Tuning a nanobody against a lipocalin-like protein

The surface this nanobody covers on its target, a lipocalin-like domain-containing protein, combines a few strands, neighbouring loops and a short helix. It offers a mix of aromatic, polar and acidic side chains. All structures and outcomes here are model predictions, and experiments might show different effects on binding.

The target sequence, possibly one domain of the protein: MKKSIIFCALLVLFCSCSNDNIKAVTTDYQGKWELYQMSGNIPNGETTGAAMEWQEYYFFNTDGSFTKSRTRNGTKTEISGTYIITKIQEESFLELTYKTNSELIGSCYGNNKEELTILPNSVLSSSWKNCDGPGLEYKKTN

The starting nanobody: DVQLQASGGGSVQAGGSLRLSCVASQNLSLFVSFGWYRQVPGSQRERVALIYRDRPTYAGSVEGRFTISRDNAKNSIYLQMNNLKPEDSAVYYCRAKHNGTYWGQGTQVTVSS

The two are predicted to dock like this:
């Protein structure tokens, strides 16, 4: 009989559509995002360009992987992981999960995860400032 | 202006428990994060526990022994400290972050051997 099989087939079709939406969301952030401003807890302590203590960028890939690169005192260090887009209480952010622990991870969580708040005008803002870290602001450069 | 009042410190034997409280003068929903920090004389304040986006995190030295929580109805942040050790002795400060950073006055915790 006839009725149960048709119902199950319709449910399967709805599930297939979810994968396309996930890929479209990660494609929206694909590319290079460069650190353009650092700030601290001291008023008027923002730095930009070559005045920043280090240079840094993320490169986000459409497959949900990323690299983070920091150049400090002439030494370039790179680490990698995966990212997803998450929404909590009307706020959207990139949640980064690293393959290994590293000093490059700027996080208030004390695990191998990092958050970048999604702001208007193609800006990502590190959540590390919400504890003891610096303010770090990134803009898309490609 | 934001006021934070910390309390609940005291003296306790090793293995004991204390519960710290921090009462805010404003609705807790206005803040992005809450934390408990501690300091011994001559050292920097160190983070002990933090709530950010309803997710608690802990310093490795207190994980499994301390629990941070909040009660929005009482505008209060708590630190339940269990299985206390002498190295937990410090002045404890609560902290809240909104546009600025606000600190409570310290409350002394002393753990004797």

Numbering runs sequentially along each chain, with no antibody scheme. Every substitution is in the nanobody, and each mutant is compared with the baseline, the best design so far.

We begin with T57S in CDR2 and R95V in CDR3. T57 hydrogen bonds to the backbone of target C108 and rests against Y109, while R95 lies against target C131 and bonds to its backbone. The mutant ranks worse. It has no reliable pose, so its contacts cannot be read, though valine could not supply arginine's side-chain hydrogen bond.

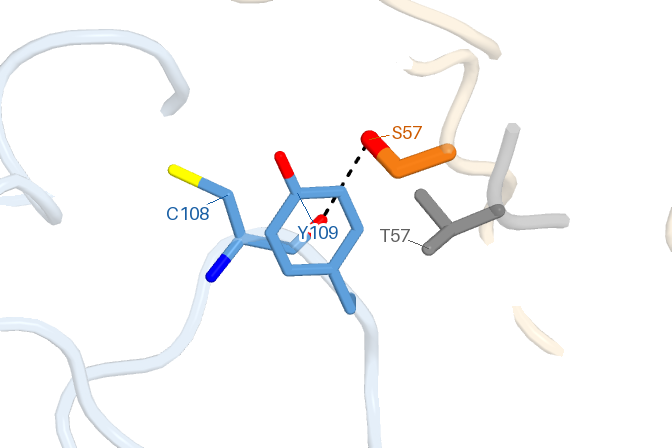
T57S beside target C108 and Y109, with the old side chain in gray, the new one in orange and target residues in blue. In every panel, a dashed line is a polar contact in that particular model; a bond that most other predictions lack is treated as absent in the text.

Y52F and R55N both alter CDR2. Y52 sits against target Y109, S127 and N130, hydrogen bonding to N130, and R55 leans on Y109 while forming a salt bridge with target E115. This pair comes out far ahead in the prediction and becomes the baseline. F52 gives up the hydrogen bond but adds contact with C108 and E115, and N55 stays on Y109 without the salt bridge. Elsewhere, nanobody R47 gains a bond to the C131 backbone, while R53 loses its links to target E91 and T117. A ring without a hydroxyl may settle better here, but the two substitutions cannot be credited separately.

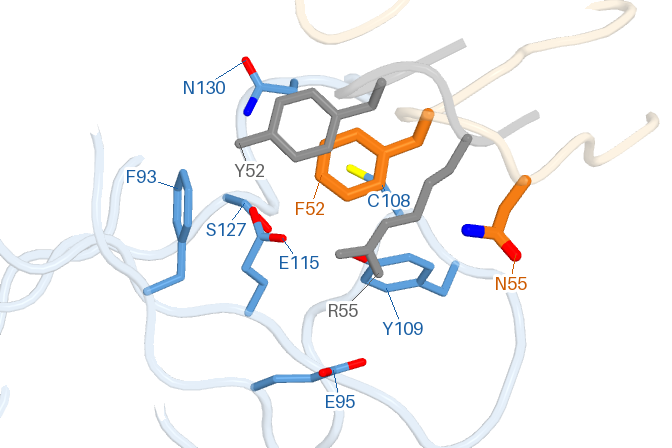
Y52F and R55N among target residues including C108, Y109, E115, S127 and N130.

In CDR1, V32F and S33T enlarge a valine that touches target N130 and a serine that bonds to its backbone. The result ranks worse. F32 reaches target F93 and T33 keeps the bond, but nanobody F52 loses touch with N130. The added bulk may crowd that asparagine.

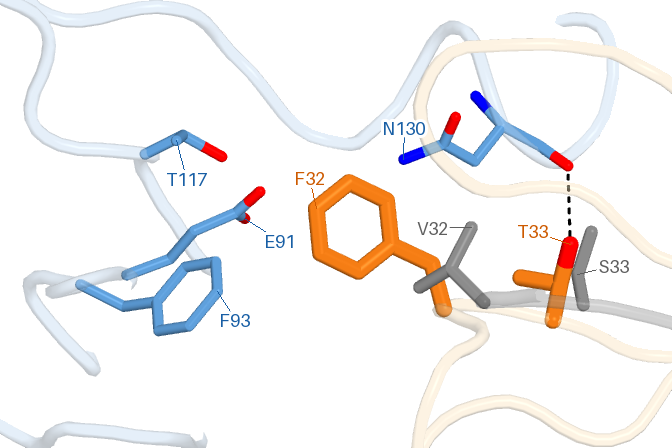
V32F and S33T with target F93 and N130.

S29M and S33L also sit in CDR1, where S29 has no steady partner and S33 bonds to the target's N130 backbone. The prediction puts this mutant far behind. M29 only grazes target Q89, and L33 meets N130 and C131 without the hydrogen bond. Nanobody V32 slips off N130, and R47 loses its salt bridge to target D132, suggesting that leucine is too large for this spot.

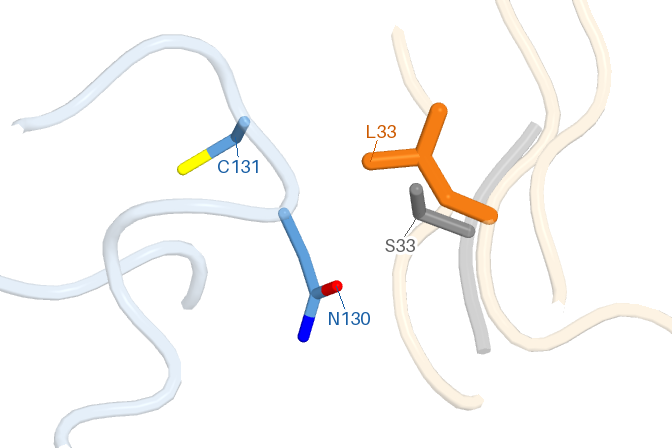
S33L next to target N130 and C131.

Another mutant combines S29H, S33D and R95H. S29 is largely free, S33 and R95 both bond to the backbone of target N130 in this baseline, and R95 also pairs with D132. It ranks far worse, with no dependable pose. Adding a negative charge and removing a positive one near an aspartate is a plausible cause.

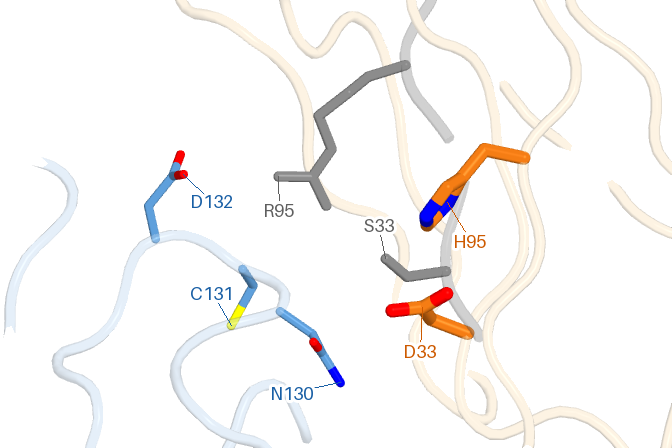
S33D and R95H with target N130, C131 and D132.

V32P in CDR1 and H98N in CDR3 replace a valine resting on target N130 and a histidine that just brushes it. The mutant ranks better, and both substitutions join the baseline. Neither new residue does more than graze N130, but nanobody S33 now fits against it. Proline may favor a useful loop shape, though the contacts explain little.

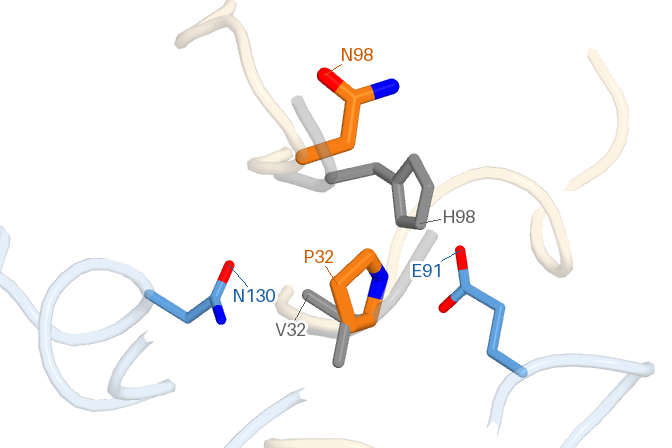
V32P and H98N near target E91 and N130.

F52I and R53Y change neighbours in CDR2. F52 spans target C108, Y109, E115, S127 and N130, while R53 lies on target I88 and F93 and forms a salt bridge with E115. This one falls far behind in the prediction and finds no convincing pose. Isoleucine lacks the flat ring and tyrosine lacks the charge, and either loss could matter.

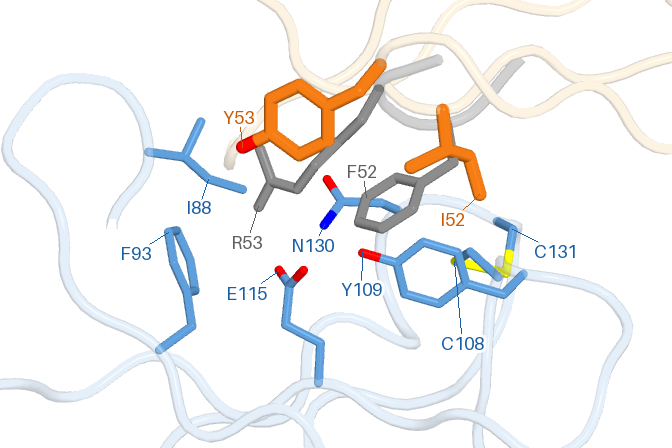
F52I and R53Y overlaid on the baseline's pose, with target residues including I88, F93, Y109 and E115.

With P32L and R53K, the residues replaced are the proline skimming target N130 and the arginine on I88, F93 and E115. The pair ranks far worse. L32 makes firmer contact with N130, and K53 keeps the salt bridge but leaves I88 and F93. Charge alone may be insufficient at 53, where arginine also offers a flat end to stack, although the leucine could share the blame.

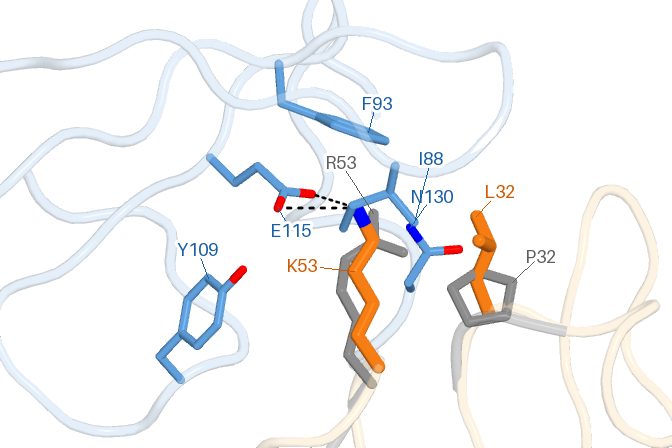
R53K and P32L with target I88, F93, E115 and N130.

P32A and R53P revisit those positions, with their light touch on target N130 and their hold on I88, F93 and E115. The prediction places the mutant far behind, without a trustworthy pose. Proline cannot form the salt bridge and may distort CDR2.

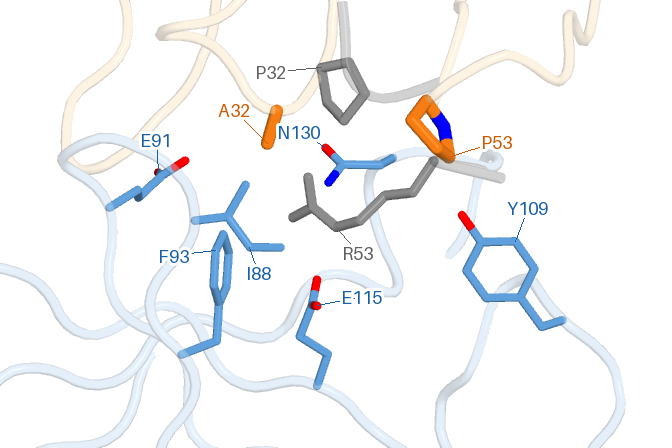
R53P and P32A near target I88, F93, E115 and N130.

F52D and R95Y replace the ring between target Y109 and N130 and the arginine tied to the N130 backbone and D132. They rank far worse, and the pose is uncertain. Aspartate would put a negative charge near target E115, while tyrosine would deprive D132 of a charged partner.

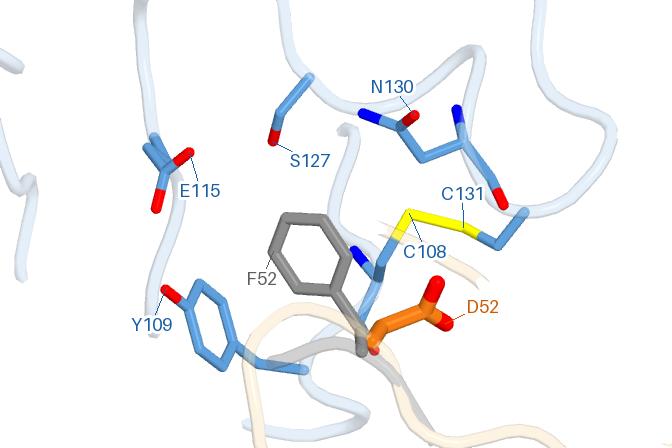
F52D overlaid on the baseline's pose, with target residues including C108, Y109, E115 and N130.

S33T, R53K and T57S are all conservative substitutions. S33 bonds to target N130, R53 engages I88, F93 and E115, and T57 skims the loop from C108 to G110. Together they come out far behind in the prediction, with no settled pose. Each has appeared in an earlier mutant that ranked worse, so none can be singled out.

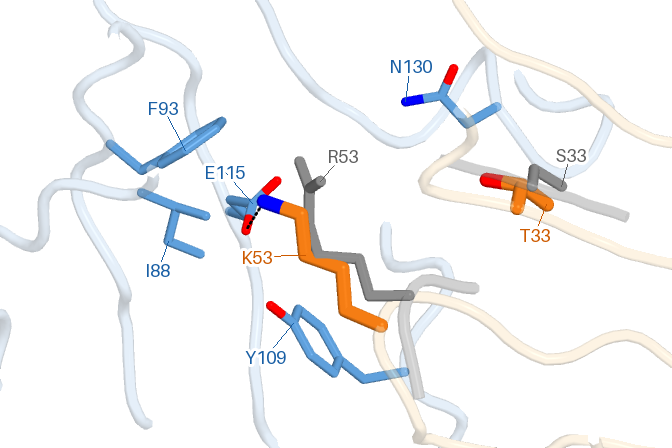
R53K and S33T with target I88, F93, E115 and N130.

F52V and R53H shorten the ring beside target Y109 and the arginine paired with E115. The mutant ranks far worse and cannot be placed with confidence. Valine probably covers too little surface, and histidine is mostly uncharged at neutral pH.

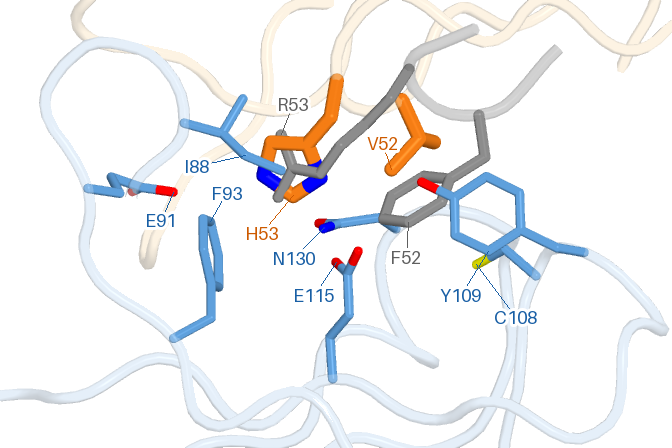
F52V and R53H among target residues including I88, F93, Y109 and E115.

S29N, F52L and N55S come as a set. S29 grazes target Q89, F52 covers its patch from C108 to N130, and N55 now both rests on target Y109 and bonds to its backbone. The set lands far behind in the prediction. N29 still only grazes Q89. L52 gains a backbone bond to Y109 but loses E115 and S127, and S55 loses its hydrogen bond. New contacts elsewhere, including a salt bridge from nanobody R53 to target E91, apparently do not compensate.

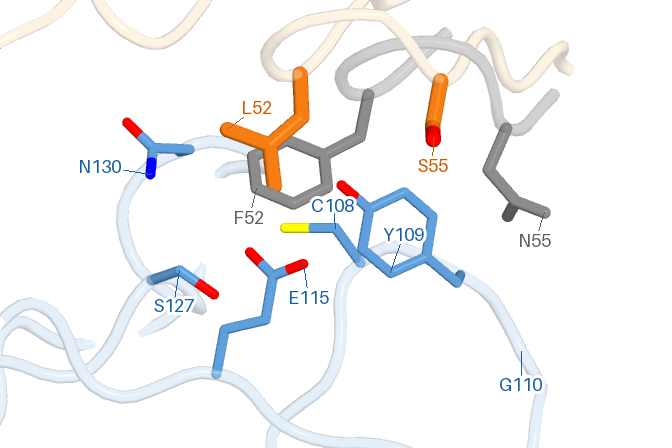
F52L and N55S with target residues including C108, Y109, E115 and N130.

S29T, R53N and K97Y touch all three CDRs. S29 brushes target Q89, R53 holds I88, F93 and E115, and K97 lies against N130. This combination ranks far worse and yields no reliable pose. Losing arginine 53 is again a suspect, though tyrosine could also crowd N130.

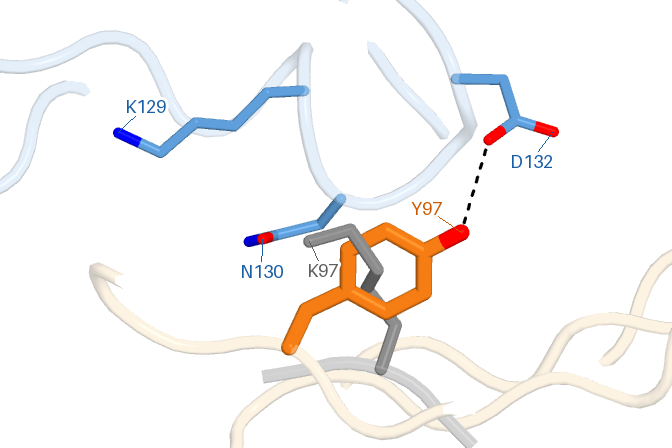
K97Y near target K129, N130 and D132.

S33A and F34L in CDR1 come with T101L in CDR3. S33 sits against target N130 and bonds to its backbone, while F34 and T101 have no steady target contact. The mutant comes out ahead in the prediction and becomes the baseline. A33 stays against N130 without the bond, neither leucine engages the target, and nanobody F52 loses contact with S127. Small size may matter more than hydrogen bonding at 33, or the leucines may help by shaping the nanobody itself. The contacts do not settle it.

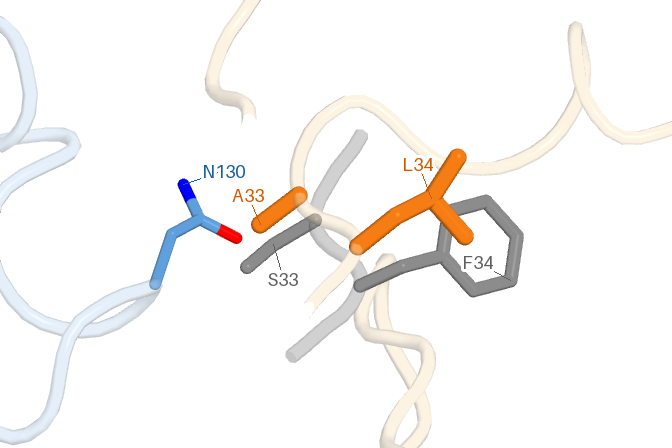
S33A and F34L with target N130.

That mutant is the best overall. Carrying V32P, S33A, F34L, Y52F, R55N, H98N and T101L, it ranks far better than the start and has a confidently predicted interface.

The final sequence: DVQLQASGGGSVQAGGSLRLSCVASQNLSLFPALGWYRQVPGSQRERVALIFRDNPTYAGSVEGRFTISRDNAKNSIYLQMNNLKPEDSAVYYCRAKNNGLYWGQGTQVTVSS

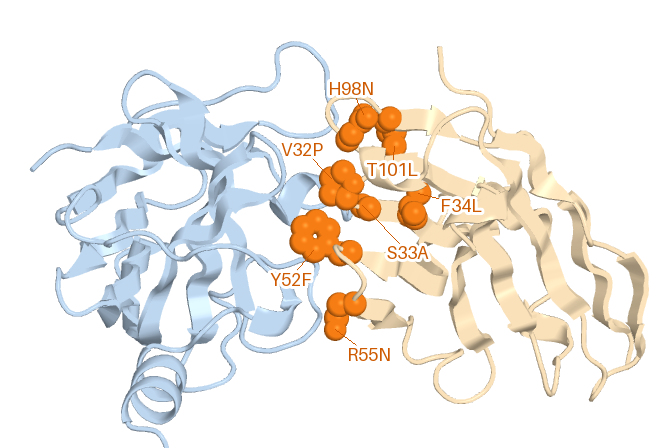
The final complex, with the target in pale blue, the nanobody in pale orange and side chains that differ from the start as orange spheres.

For this target, the predictions favor a CDR2 with phenylalanine at 52 against target C108, Y109, E115 and N130, arginine at 53 on I88 and E115, and asparagine at 55 bonding to the Y109 backbone. Target D132 is met by the nanobody's positive R47 and R95 and by a hydrogen bond from Y37, while nanobody L50 rests on C131. Around target N130, the preference is for proline at 32 and a small residue at 33, with K97 alongside.

The predictions argue against bulk at 32 or 33, nonaromatic residues at 52, negative charge near target E115 or D132, and any of the tested replacements for R53 or R95. Because every mutant carries several substitutions, these preferences are inferred from combinations.